Shaping a nanobody against cysteinyl-tRNA synthetase

A lysine in a surface loop marks this site on cysteinyl-tRNA synthetase from Planctomycetia. Like any lysine, it offers a binder both a charged tip and a hydrocarbon stem. All structures and statements about binding here come from computation, not from experiment.

Target sequence: MTTITEGALAFDFPEGWHAAKYDKWIFYLNHFQNVFGGAKGVDILAINPNRHLWLIEVKDYRARPRQKARQLVEEVAIKVRDSLAGLAAARLRATDSDEVKMANRALSCRDMKVVLHLEQPIKPTRLHPIEDVSKLIQKLKQLLRAIDFHPRVTNRSEGNQFGWEVREV

Starting nanobody: QVQLQESGGGLVQAGGSLRLSCAASGSVGSIYLMGWYRQAPGKLRELVAAINSRGITVYADSVKGRFTISRDNAKNTVYLQMNSLKAEDTAVYYCNAVVGTIYDSREYWGQGTQVTVSS

Residues are numbered sequentially along each chain, without an antibody scheme. The lysine is target K24, surrounded by binder L33, Y37, N96, V98 and E107. The binder's CDR2 loop lies near target I26, N30 and D96, while CDR3 reaches target W25 and the strand containing T2 to T5. Each mutant carries replacements in the binder and is compared with the reference, the best design so far.

1. What happens with L33->N/S105->Q, when L33 in CDR1 rests on target K24, and S105 in CDR3 touches target K21 and pairs its backbone with T5? The mutant is far less likely to bind, by the model, and is discarded. No reliable complex emerges, so there are no contacts to tell which replacement is responsible.

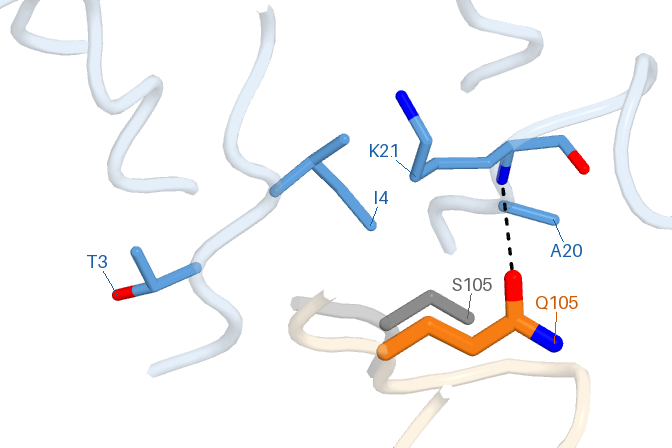
Binder S105->Q, with the old side chain gray, the new one orange, and target T3, I4, A20 and K21 blue. Only one of the repeated predictions is pictured each time, with dashes for its possible hydrogen bonds; only those that persist from model to model count as bonds in the text.

2. How does T57->W/D104->L fare, given that the T57 backbone hydrogen-bonds to target N30, while D104 touches target T2 and bonds to the T3 backbone? It ranks lower, and the reference stands. W57 only grazes target I26 and N30, and L104 keeps T2 but cannot make the side-chain hydrogen bond. Binder S105 also loses its pairing with target T5, so lost hydrogen bonds may contribute.

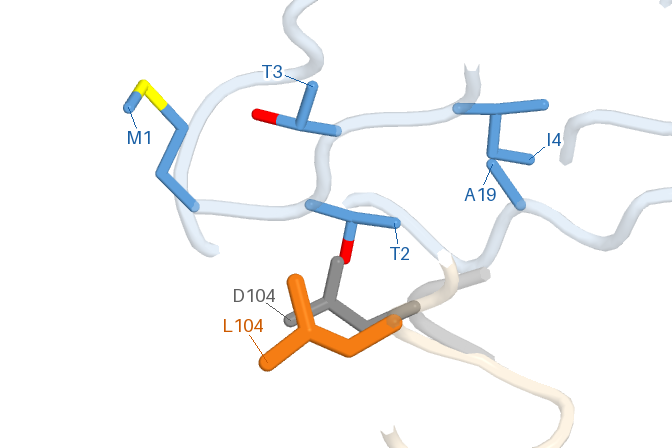
Binder D104->L beside target T2, T3, I4 and A19.

3. What of L33->S/I56->L, which alters a contact with target K24 and a CDR2 residue lying against target I26, T95 and D96? This pair is predicted to bind much more weakly and is dropped. S33 finds no stable partner, L56 loses target I26, and binder N96 no longer bonds to K24. Thinner cover around the lysine is a plausible cause, although the two replacements cannot be separated.

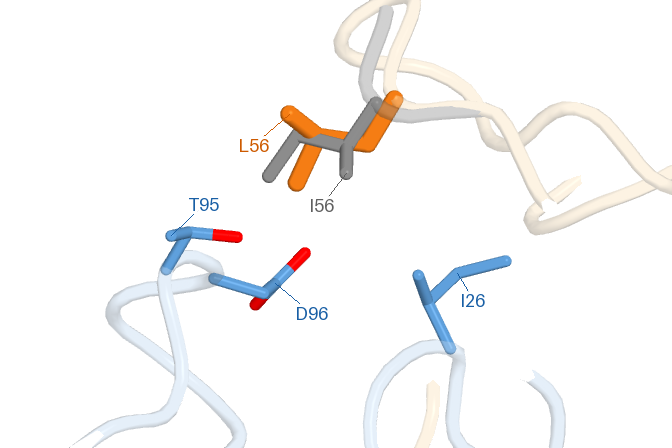
Binder I56->L beside target I26, T95 and D96.

4. Binder I102 in CDR3 sits against target W25, D98 and E99, so what does I102->Y do? It gives a poorer predicted binder, and isoleucine stays. The tyrosine touches target D98 and M102 but leaves W25 and E99, perhaps because accommodating its polar hydroxyl shifts the ring.

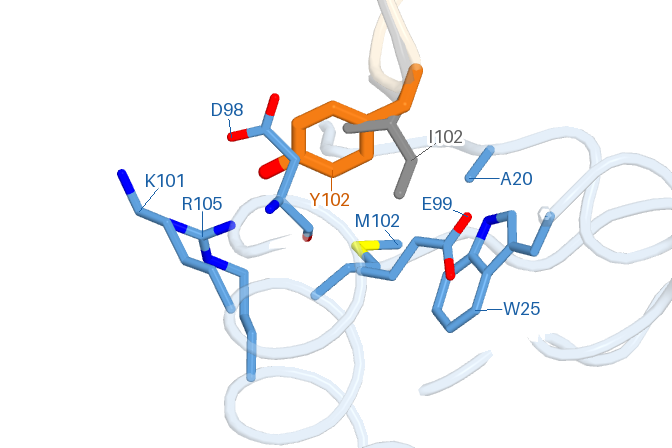
Binder I102->Y near target W25, D98, E99 and M102.

5. What follows from R54->K/I102->F, which changes that same isoleucine and a CDR2 arginine that forms salt bridges with target D96 and D98 and a hydrogen bond with S97? The mutant is predicted to bind more tightly and becomes the reference. K54 preserves the arginine's contacts, while F102 keeps target W25, D98 and E99 and adds A20 and M102. A ring without a hydroxyl seems to suit this partly hydrophobic patch, though the lysine may share the credit.

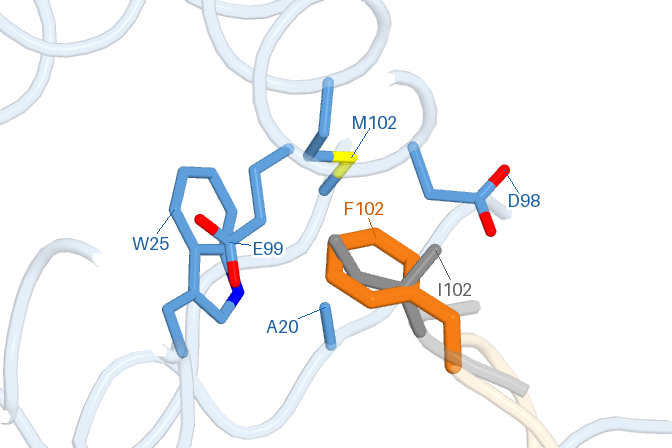
Binder I102->F among target A20, W25, D98, E99 and M102.

6. Does T57->I/S105->N matter, when T57 now has no lasting contact and the S105 backbone pairs with target T3 and T5? It is expected to help, and both replacements are carried forward. I57 still has no regular partner, and N105 makes the same backbone bonds. The contacts do not explain the gain.

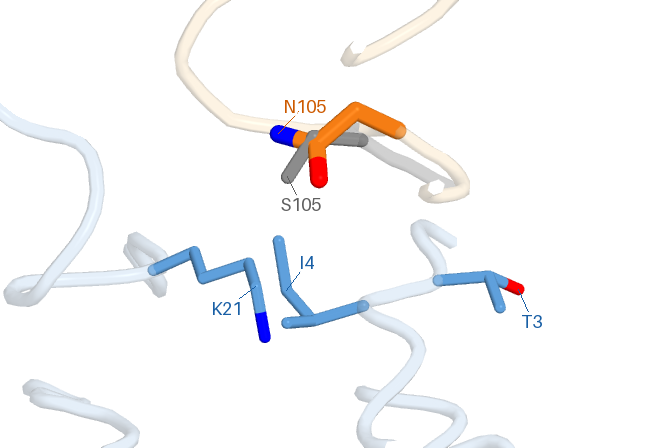
Binder S105->N beside target T3, I4 and K21.

7. Where does F102->T/Y103->K land, given that F102 covers the patch around target W25, and Y103 touches target H18 and hydrogen-bonds to target R105? It ranks far lower and is set aside. T102 merely brushes target A19 and A20, as K103 does T2 and A19. The likely cost is lost packing, since a small threonine cannot span the surface that a phenyl ring covers, but both rings leave together.

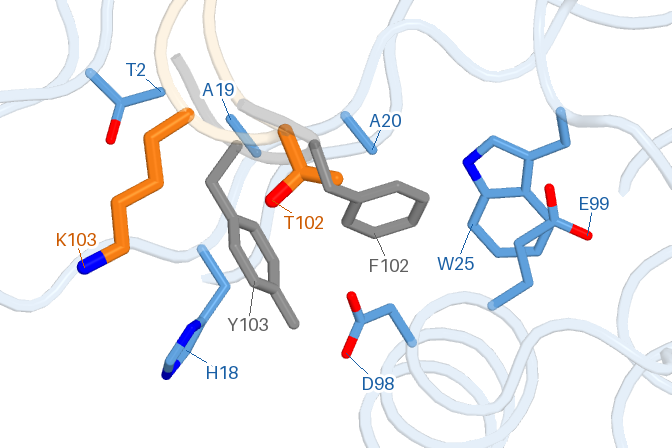
Binder F102->T/Y103->K near target H18, A19, A20 and W25.

8. What about R106->K/E107->S, where R106 rests on target T5, and E107 forms salt bridges with target K21 and K24 and a backbone bond with T5? Predicted binding is much weaker, so neither is kept. K106 still touches target T5, but S107 scarcely reaches K24. A short, neutral serine cannot balance the target's lysines, which probably matters more than exchanging one positive residue for another.

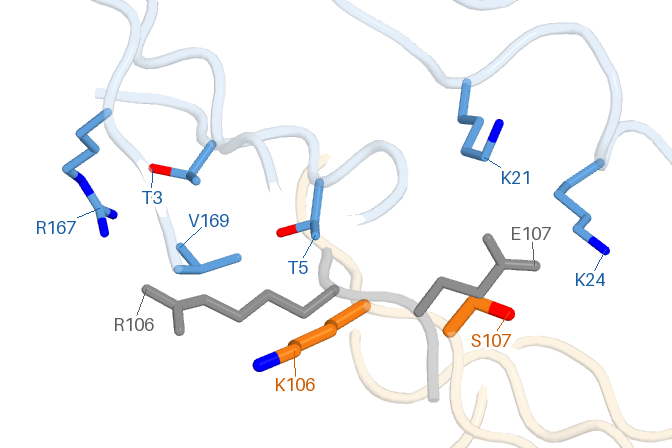
Binder R106->K/E107->S near target T5, K21, K24 and R167.

9. How does N96->R/F102->T compare, when N96 hydrogen-bonds to target K24 and F102 lies against target W25 and its neighbors? It is a far poorer predicted binder, leaving the reference unchanged. The model cannot place it with confidence. A positive charge beside the lysine and the loss of the ring are both reasonable suspects.

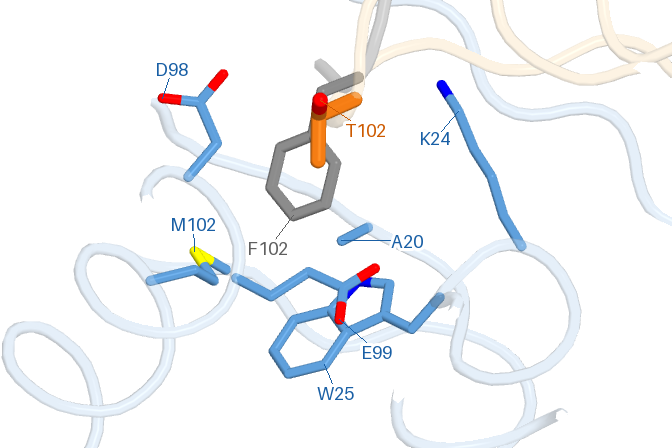
Binder F102->T near target A20, K24, W25 and M102.

10. What comes of D104->I/N105->G, with D104 contacting target T2 and T3, and N105 paired with T3 and T5? The ranking is about the same, and the reference is retained. I104 keeps target T2 while giving up the hydrogen bond, and G105 preserves the pairing. Those bonds use backbone atoms, which likely explains why even glycine serves.

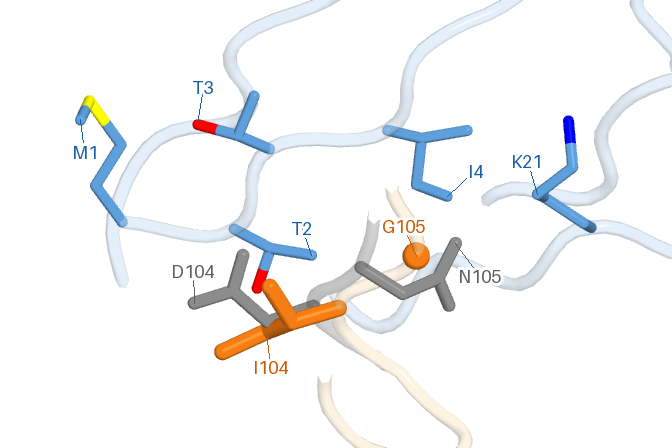
Binder D104->I/N105->G beside target T2, T3, I4 and K21.

11. Binder V98 in CDR3 leans on target K24, so what is the effect of V98->L? The mutant is predicted to bind more tightly and takes over as the reference. L98 also contacts the lysine, and binder Y103 now reaches target M102. The longer hydrophobic side chain may fit the lysine's stem better or help settle the loop.

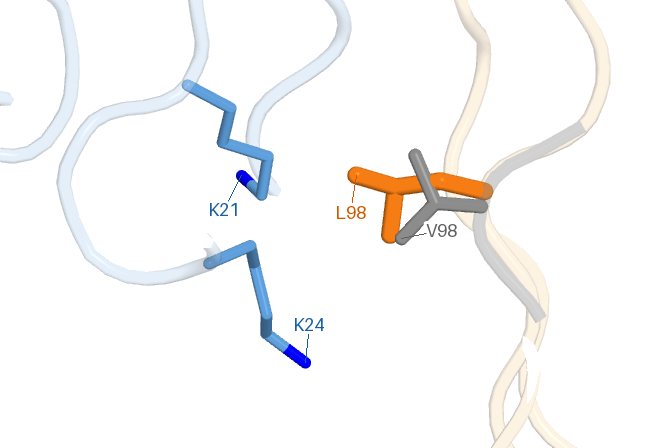
Binder V98->L beside target K21 and K24.

12. What does I56->Y bring, when I56 now touches only target D96? Predicted binding is essentially unchanged, so isoleucine remains. Y56 adds contact with target I26 and T95 and a hydrogen bond to the T95 backbone. The cost of taking polar groups out of water may offset these additions.

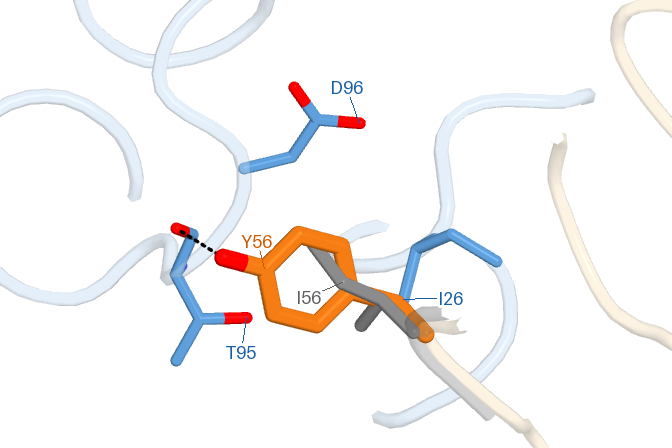
Binder I56->Y beside target I26, T95 and D96.

13. How does the design respond to Y103->A, which removes a ring lying against target H18 and M102? It ranks about level, and the replacement is not adopted. A103 makes only glancing contact with target T2, T3, I4 and A19. The ring therefore appears to contribute little on balance, despite its place in the interface.

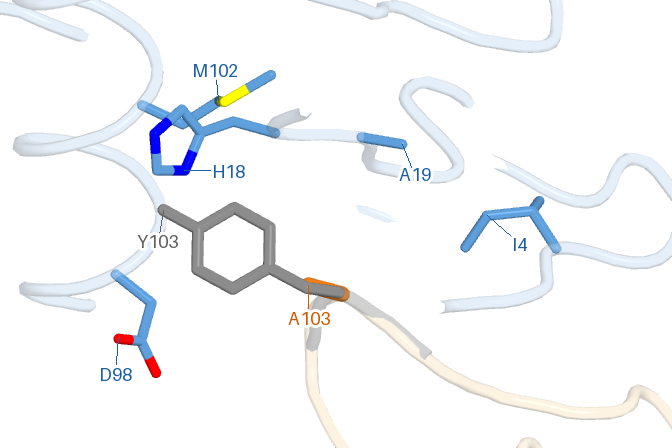
Binder Y103->A near target I4, H18, A19 and M102.

14. What happens when V58->Y enlarges a CDR2 residue resting on L29 and N30 of a target helix? The mutant is about as likely to bind, by the model, and valine stays. Y58 keeps both contacts and hydrogen-bonds to target Q33. Other contacts appear too, but binder N96 loses its bond to target K24 and binder E107 its salt bridge to target K21, so gains and losses may cancel.

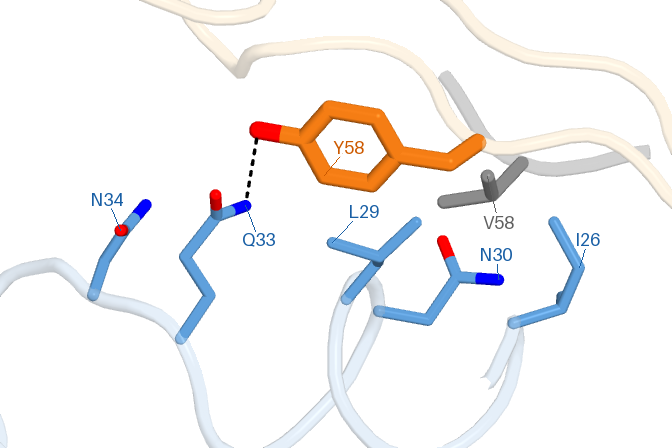
Binder V58->Y beside target L29, N30 and Q33.

15. And N96->Y/D104->N, which replaces the side chains that hydrogen-bond to target K24 and the T3 backbone, respectively? It is expected to hurt and is left behind. N104 retains the aspartate's contacts. Y96 presses against target K24, which loses its bonds to binder positions 37 and 96 and its salt bridge to E107. The bulky ring probably crowds the lysine away from these polar partners.

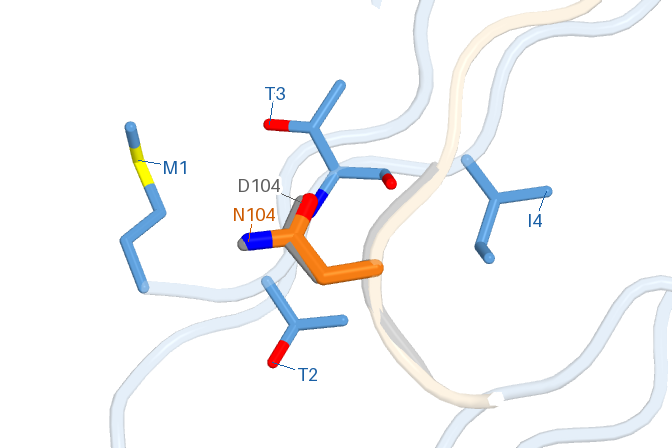
Binder D104->N beside target M1, T2, T3 and I4.

16. Where does I56->L/R106->G rank, when I56 touches target D96, and R106 lies on target T5 near the like charge of target R167? It ranks lower, and the reference holds. L56 adds target I26 and T95, but G106 hardly meets T5, and binder Y103 loses target M102. Reduced packing and a more flexible backbone may outweigh any relief from repulsion, though the leucine could also be at fault.

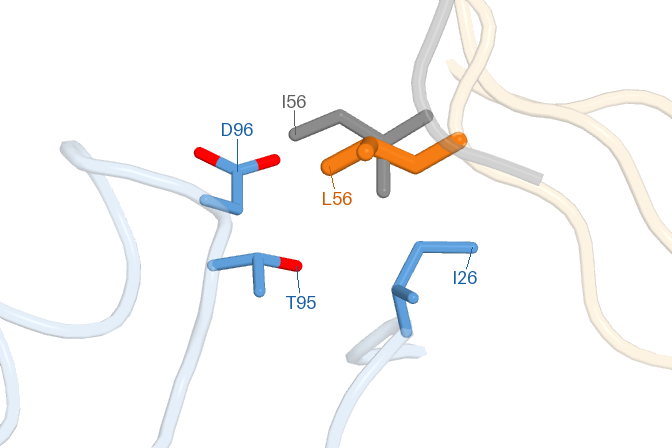
Binder I56->L near target I26, T95 and D96.

The best design is mutant 11, which carries R54->K/T57->I/V98->L/I102->F/S105->N. It ranks far higher than the start, and its interface is predicted with confidence.

Final nanobody: QVQLQESGGGLVQAGGSLRLSCAASGSVGSIYLMGWYRQAPGKLRELVAAINSKGIIVYADSVKGRFTISRDNAKNTVYLQMNSLKAEDTAVYYCNALVGTFYDNREYWGQGTQVTVSS

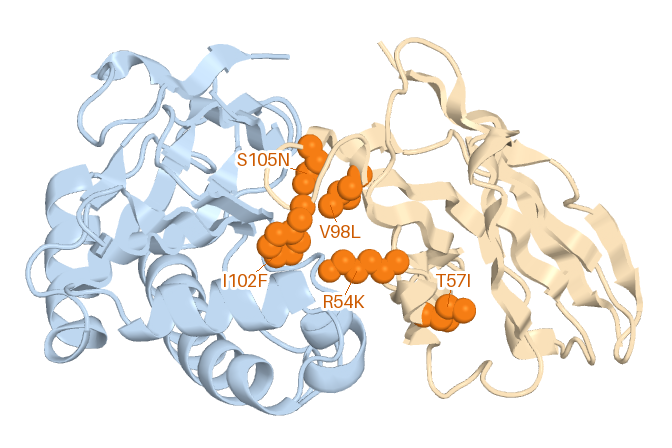
The whole final complex, with the target pale blue, the binder pale orange, and side chains that differ from the start as orange spheres.

The predictions favor a binder that serves both parts of target K24, with hydrophobic L33 and L98 against its stem and Y37, N96 and acidic E107 at its tip. They also favor phenylalanine at binder position 102 for the patch around target W25, in a design with a positive residue at 54 facing target D96 and D98. Along the target strand, the preferred designs keep backbone pairing at binder position 105 and a side chain at 106 lying on target T5. Binder positions 103 to 105 tolerate varied side chains, while tyrosine at 56 or 58 adds contacts without predicted benefit. Tyrosine at 102 is best avoided, as are, on the evidence of paired replacements, small polar residues at 33 or 102, bulk at 96, glycine at 106 and loss of the negative charge at 107.